The target was a bacterial cupin type-2 domain-containing protein, or possibly one domain of it.

Target sequence: MEAAVPESRAQEVPAWLHFEIDDVREDRAEHGRPWQEFIRVPDLFTGLYEIPAGGEDRQSPHDADEVYHVLSGRATAVVEGDRIEVGPGSVLFVAKGREHRFVDITEDLSVLVFFATARDERDGG

Starting nanobody, numbered sequentially along the chain: DVQLQESGGGLVQAGGSLRLSCAASGSVSDFYQMGWWRQAPGKEREFVARIGLRGKTYLADSVKGRFTISIDSAENTLALQMNRLKPEDTAVYYCFAYDIDAYWGQGTQVTVSS

Backbone model:
């Protein structure tokens, strides 16, 4: 896989990518998985996470800082035992390694999730 | 490991047409998107067209109405039909595919003479 791109990115994503969330949502629904990652670059990745009302969130702590942006739905986020009600427009930061999950999902939950890579490792080069 | 190989470039007079093709060693249906970017001498690489999730197409404003992007599943290729070509379309055209990993072709030269 020789890079023919003169920008010196050597087989990396171009300067930008564009997705429409409704398209990602439809693709996720067709494939039936609750999580669909759709952007990954060296410093971050992101995906769409969806859980039906009454569903179960089975995630484990991640080795990355993360931000949740609730697009639609209603639930309770539990972070290290603390309970926070979330709904459309909620933004929740969870530091790496912290236990967290959604419970009491009363309306179909759709969440855009961003994960950061470790900055110390990135700047080492 | 995915290989992309462009074909169809060449020299054409303004107002003419060309059809670029991009063959993929993997299935074109496995990518979240495929598309075309171009780079003219002395300029940065710029977006031309893409086909993404659900088969939706997007074209740069500078080529809307003149270019069409499509996938031929039977031939396992991505195509760019370029009509009403202008000298400003002169560039190396690169095929691009993305499935969380990014893949680029080596590029094909398109030259539009006035």
């Amino acid at each position: 896989m020789e890079a023919a791109v003169p920008e010196s990115r050597a087989q990396e994503v171009p300067a930008w990518l564009h997705f429409e969330i409704d398209d990602v949502r439809e693709d996720r629904a067709e494939h039936g998985r609750p999580w669909q990652e759709f952007i990954r670059v060296p410093d971050l990745f992101t995906g769409l996470y969806e859980i039906p009302a009454g569903g179960e969130d089975r995630q484990s702590p991640h080795d990355a800082d993360e931000v949740y942006h609730v697009l639609s739905g209603r639930a309770t986020a539990v972070v290290e035992g603390d309970r926070i009600e979330v709904g459309p427009g909620s933004v929740l930061f969870v530091a790496k390694g912290r236990e967290h999950r959604f419970v009491d999902i009363t309306e179909d939950l759709s969440v855009l999730v961003f994960f950061a890579t470790a900055r110390d490792e990135r700047d080492g080069g | 490991d995915v290989q992309l190989q462009e074909s169809g470039g060449g020299l054409v007079q303004a107002g003419g047409s060309l059809r670029l093709s991009c063959a993929a060693s993997g299935s074109v249906s496995d990518f979240y998107q495929m598309g075309w970017w171009r780079q003219a001498p002395g300029k940065e690489r710029e977006f031309v067209a893409r086909i993404g999730l659900r088969g939706k197409t997007y074209l740069a404003d500078s080529v809307k109405g003149r270019f069409t992007i499509s996938i031929d599943s039977a031939e396992n290729t991505l195509a760019l039909q370029m009509n009403r070509l202008k000298p400003e379309d002169t560039a190396v055209y690169y095929c691009f595919a993305y499935d969380i990993d990014a893949y680029w072709g080596q590029g094909t030269q398109v030259t539009v003479s006035s």

All structures and binding outcomes here were predicted by computer, and none was measured.

The first trial put phenylalanine in place of the binder's Tyr32, alanine in place of Leu53, isoleucine in place of Arg54 and valine in place of Tyr98. The tyrosines had hydrogen-bonded to the target's backbone at Glu37 and Arg40, while Leu53 and Arg54 had rested on its acidic helix. Computed binding fell sharply, and the starting sequence remained the working design. No reliable complex emerged, and no single edit could be blamed.

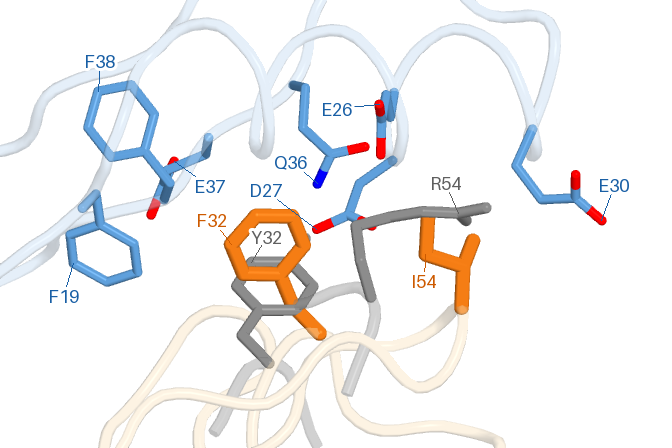
Phenylalanine in place of Tyr32 and isoleucine in place of Arg54 near target Glu26, Glu30, Glu37 and Phe38, with old side chains gray, new ones orange and target residues blue. Only one of the repeated predictions is pictured each time, with dashes for its possible hydrogen bonds; only those that persist from model to model count as bonds in the text.

The second trial placed lysine in place of Arg54, which had formed salt bridges with target Glu26 and Glu30. Predicted binding was stronger, and the edit entered the working design. Lysine kept the Glu30 bridge and lay against target Asp23 as the binder shifted position. Its own contacts were sparser, so the gain may have come from that shift.

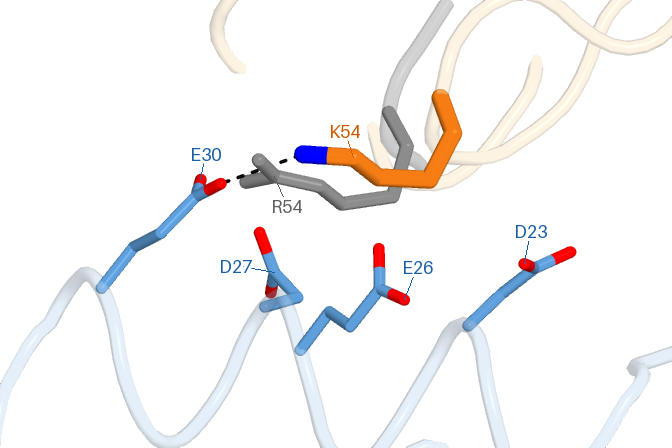
Lysine in place of Arg54, beside target Asp23, Glu26, Asp27 and Glu30.

Next came glutamate in place of Tyr98, which had touched target Val13, Leu17 and Phe19 and hydrogen-bonded to the backbone of Phe38 and Arg40. The variant underperformed badly in silico and was dropped. It could not be placed reliably, probably because burying a charge among nonpolar side chains is costly.

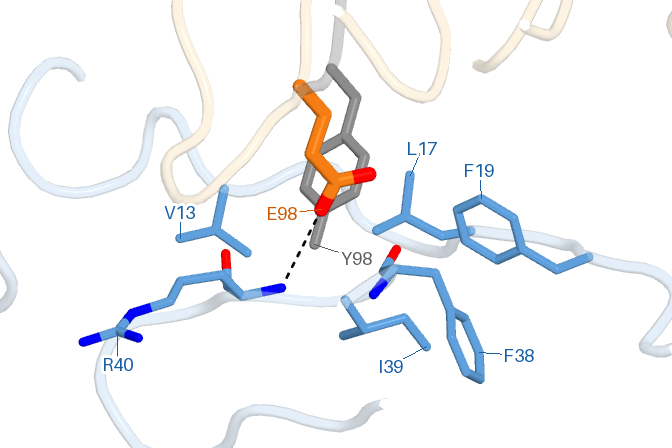
Glutamate in place of Tyr98, among target Val13, Leu17, Phe19 and Arg40.

The fourth trial used phenylalanine in place of Ile100, which had lain along the target strand from Glu37 to Arg40. Predicted binding was much weaker, so isoleucine stayed. The binding geometry became uncertain, perhaps because a rigid ring was too bulky there.

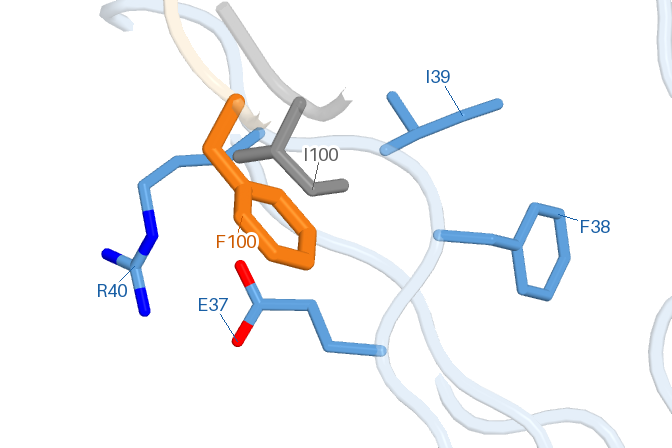
Phenylalanine in place of Ile100, along target Glu37 to Arg40.

Glycine in place of Tyr58 then removed a ring that had leaned on target His18. Computed binding went down, and the edit was discarded. Glycine made no lasting contact, and a new one between binder Lys54 and target Glu26 apparently did not compensate.

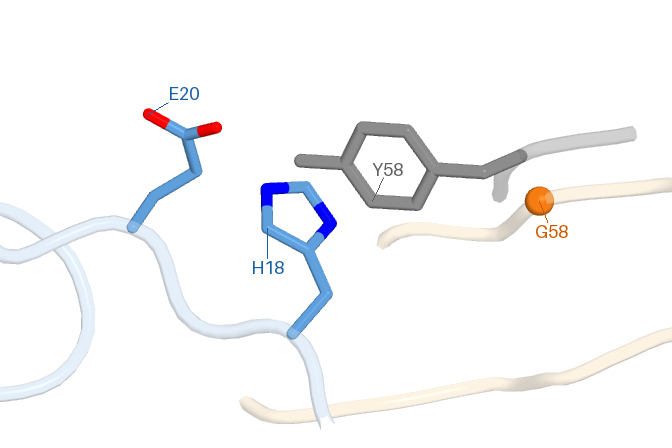
Glycine in place of Tyr58, near target His18 and Glu20.

The sixth trial revisited that contact with asparagine in place of Tyr58. This was also expected to hurt, and tyrosine stayed. Asparagine only grazed target His18, suggesting that a short polar side chain lacked the necessary reach.

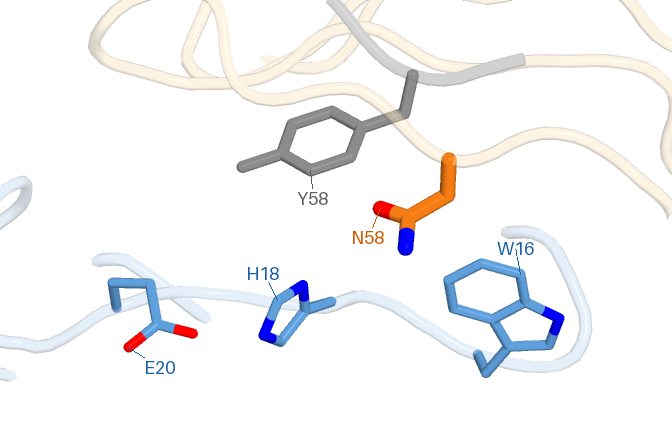
Asparagine in place of Tyr58, near target Trp16, His18 and Glu20.

The seventh trial combined aspartate in place of Tyr32, arginine in place of both Lys54 and Tyr98, and phenylalanine in place of Tyr103. Tyr32 and Tyr98 had touched the target's Phe19 and strand backbone, Lys54 had paired with its Glu30, and Tyr103 had no regular partner. Computed binding dropped steeply, and nothing was kept. Without a dependable structure the cause was uncertain, though new charges beside target Phe19 were plausible culprits.

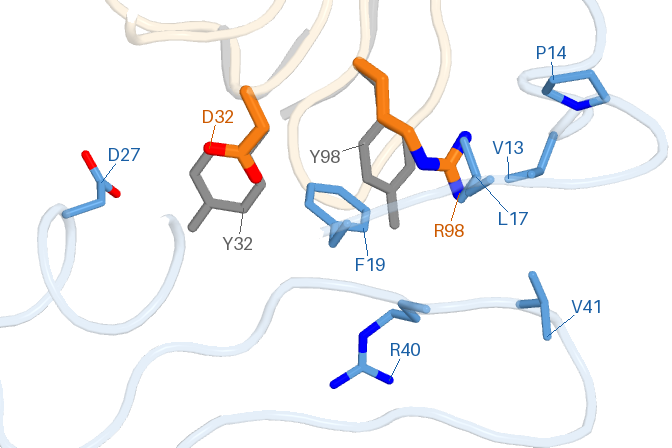
Arginine in place of Tyr98 and aspartate in place of Tyr32, overlaid on the earlier pose near target Leu17, Phe19, Asp27 and Arg40.

The eighth trial brought tyrosine in place of Gln33, glutamine in place of Leu53, phenylalanine in place of Tyr98 and leucine in place of Tyr103. On the target, Gln33 had brushed the His18 loop, Leu53 had met Phe19 and the helix, and Tyr98 had spanned loop and strand; Tyr103 had no stable contact. Predicted binding was far weaker, and the set was rejected. No trustworthy arrangement was found, leaving the loss unexplained by contacts.

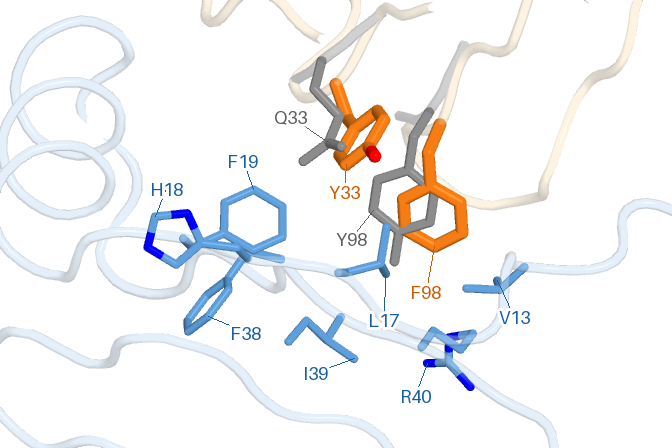
Phenylalanine in place of Tyr98 and tyrosine in place of Gln33, overlaid on the earlier pose near target Leu17, His18, Phe19 and Phe38.

Arginine in place of Lys56 followed, at a salt bridge with target Asp23. Computed binding was essentially unchanged, and the working design retained lysine. Arginine preserved the bridge, while binder Lys54 gained contact with target Glu26. Either positive side chain seemed adequate.

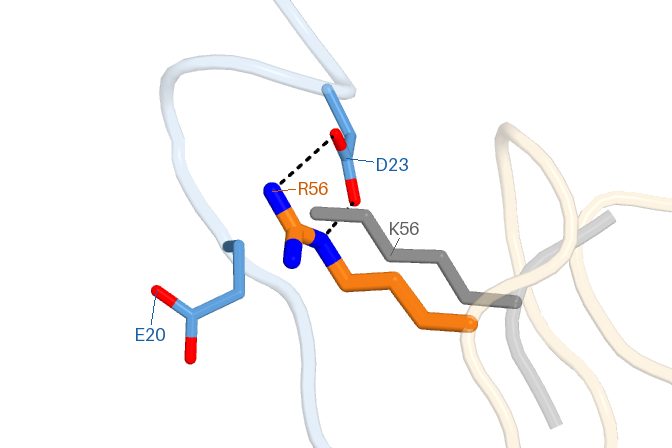
Arginine in place of Lys56, beside target Glu20 and Asp23.

The tenth trial put proline in place of Arg50, which had touched target Trp16 and hydrogen-bonded to His18. The edit was expected to hurt greatly and was set aside. Proline retained only the Trp16 contact, and binder Leu53 lost target Asp27, although binder Tyr58 gained a hydrogen bond to His18. Proline, which lacks a polar side chain and a backbone NH, may also have distorted the binder locally.

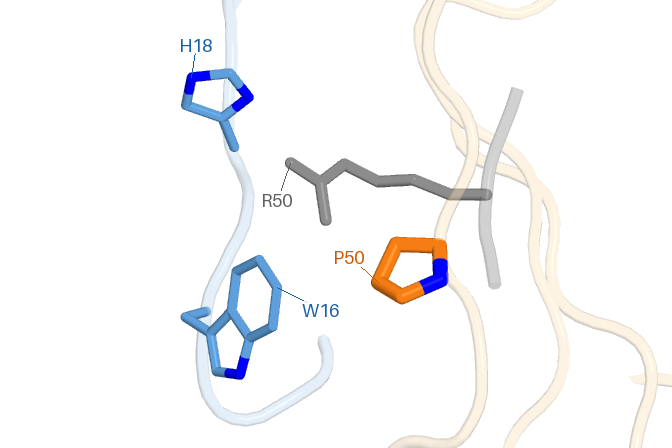
Proline in place of Arg50, beside target Trp16 and His18.

The eleventh trial tested leucine in place of Ile100, against the target strand from Glu37 to Arg40. It outperformed the working design in silico and was carried forward. Leucine touched the same residues, so the contacts did not explain the gain. Branching farther from the backbone may have eased the fit.

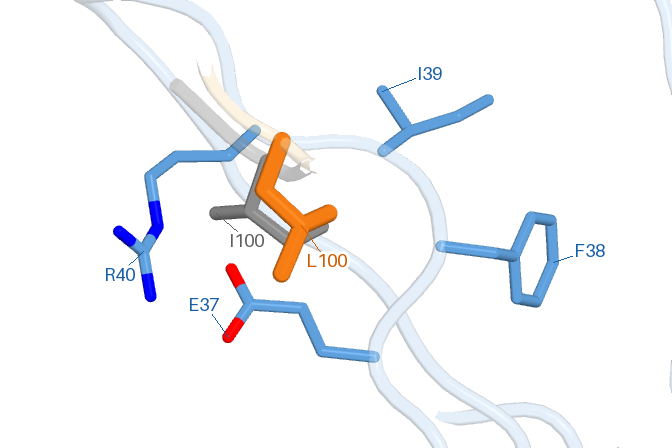
Leucine in place of Ile100, along target Glu37 to Arg40.

The twelfth trial joined glutamate in place of both Tyr32 and Tyr58, phenylalanine in place of Gln33 and lysine in place of Arg50. Tyr32 had engaged the target's Phe19 and strand, and the others had all contacted its His18. Computed binding went far down, and none was retained. Binder Glu32 sat close to target Asp27, and binder Leu53 lost target Phe19, Asp23 and Val24. Charge repulsion may have loosened the hold on the helix, but no edit was isolated.

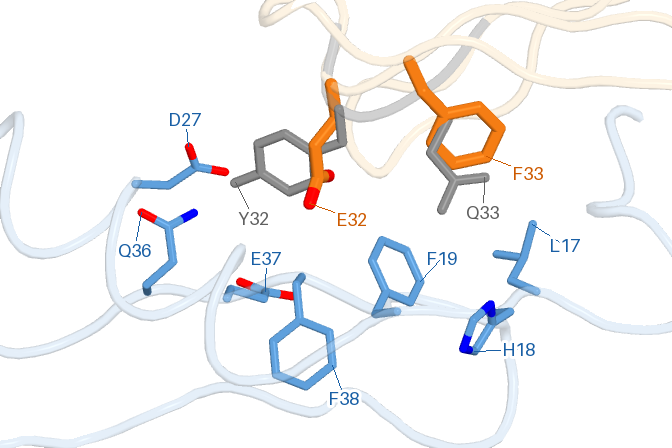
Glutamate in place of Tyr32 and phenylalanine in place of Gln33, near target His18, Phe19, Asp27 and Phe38.

Phenylalanine in place of Tyr58 next removed just the hydroxyl from the ring against target His18. Predicted binding was weaker, so tyrosine remained. Phenylalanine held no persistent contact, implying that the hydroxyl helped the side chain reach or settle against the histidine.

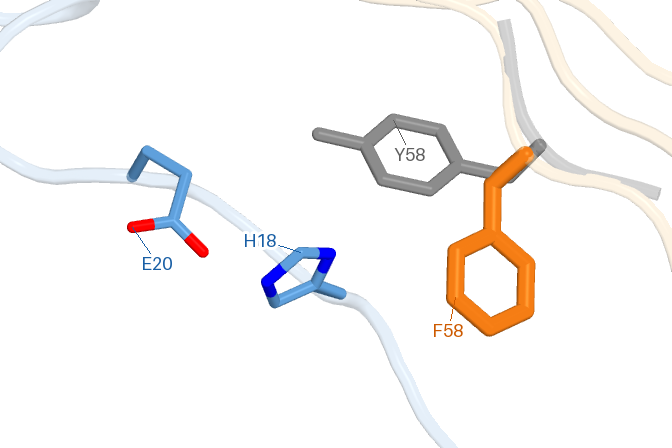
Phenylalanine in place of Tyr58, near target His18 and Glu20.

The fourteenth trial introduced leucine in place of both Tyr32 and Tyr98, and tyrosine in place of both Phe96 and Leu100. The original tyrosines had linked the target's Phe19 and strand, Phe96 had touched its Pro14, and Leu100 had lined the strand. The variant underperformed heavily in silico and was abandoned. No credible complex resulted, though a ring at position 100 was suspect, given the phenylalanine result there.

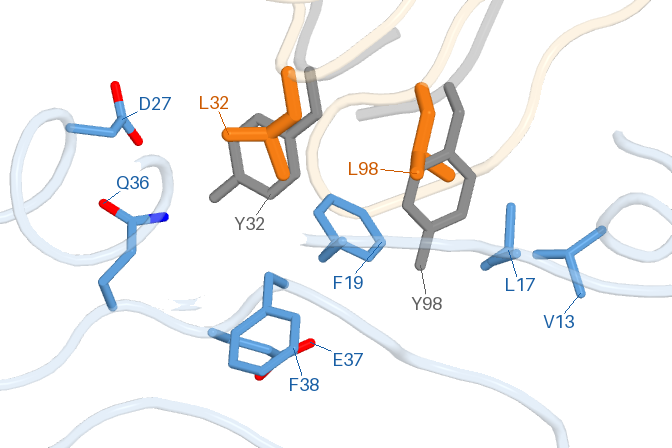
Leucine in place of both Tyr98 and Tyr32, near target Leu17, Phe19, Glu37 and Phe38.

Then came tyrosine in place of Leu53, which had nestled among target Phe19, Asp23, Val24 and Asp27. Computed binding fell a long way, and leucine stayed. Tyrosine lay against Asp27 and Glu30 instead, and binder Lys54 lost target Asp23. The ring probably did not fit the space leucine had occupied.

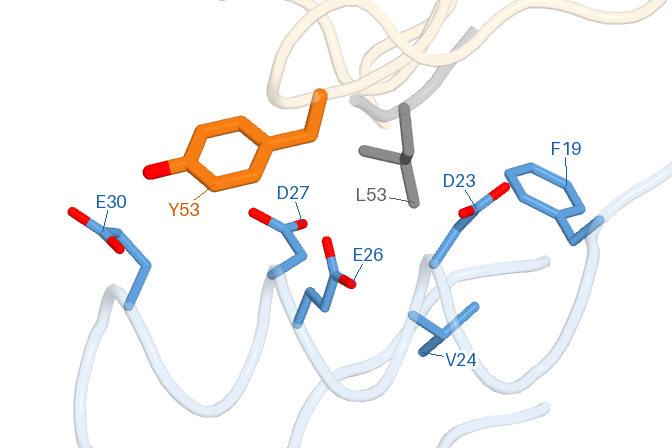
Tyrosine in place of Leu53, near target Phe19, Val24, Asp27 and Glu30.

The sixteenth trial combined leucine in place of Tyr32, glutamate in place of Arg50, arginine in place of Lys56 and tryptophan in place of Tyr98. On the target, both tyrosines had touched Phe19 and hydrogen-bonded to the strand, Arg50 had met Trp16 and His18, and Lys56 had paired with Asp23. Predicted binding was stronger, and all four edits were adopted. Trp98 spanned target Leu17, Phe19, Ile39 and Arg40 and hydrogen-bonded to the Phe38 backbone. Leu32 kept tyrosine's packing without its hydrogen bonds, Glu50 hydrogen-bonded to target His18, and Arg56 maintained the salt bridge. The broader indole may have filled the nonpolar patch better, but the credit belonged to the set.

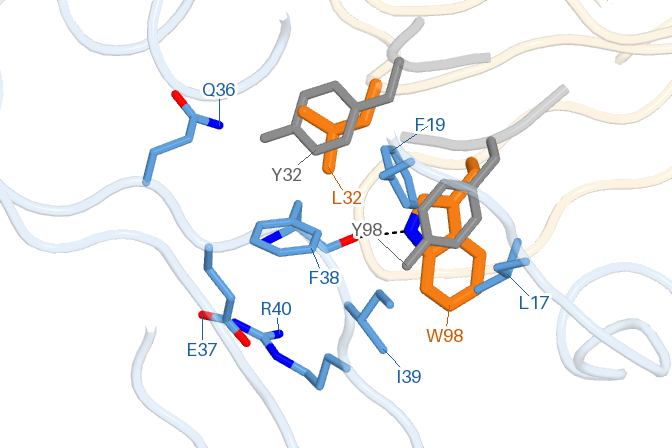
Tryptophan in place of Tyr98 and leucine in place of Tyr32, among target Leu17, Phe19, Phe38, Ile39 and Arg40.

This design was the best overall, with far stronger predicted binding than the start. It carried the new residues Leu32, Glu50, Lys54, Arg56, Trp98 and Leu100.

Final sequence: DVQLQESGGGLVQAGGSLRLSCAASGSVSDFLQMGWWRQAPGKEREFVAEIGLKGRTYLADSVKGRFTISIDSAENTLALQMNRLKPEDTAVYYCFAWDLDAYWGQGTQVTVSS

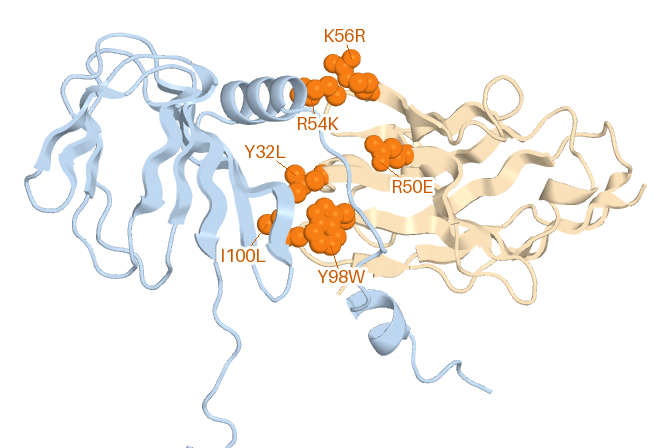
The final complex, with the target pale blue, the binder pale orange and side chains that differ from the start as orange spheres.

Against this target, the predictions favored a nonpolar center over its Leu17, Phe19 and neighboring strand. In the binder, that meant a large aromatic able to donate a hydrogen bond at position 98, leucine at 100, and tyrosine or, within the final combination, leucine at 32. Binder Trp37, Phe47, Phe96 and Trp104 covered the target loop around Pro14 and Trp16, though none was tested alone.

Along the target's acidic helix, the predictions favored leucine at binder position 53, lysine at 54 and either lysine or arginine at 56. Around target His18, they favored tyrosine at 58 and a hydrogen-bonding side chain at 50, not necessarily a positive one. They weighed against glutamate at 98, the rings tried at 53 and 100, proline at 50 and any trimming of Tyr58. Acidic residues at 32 also looked unfavorable, although that evidence came only from combined edits.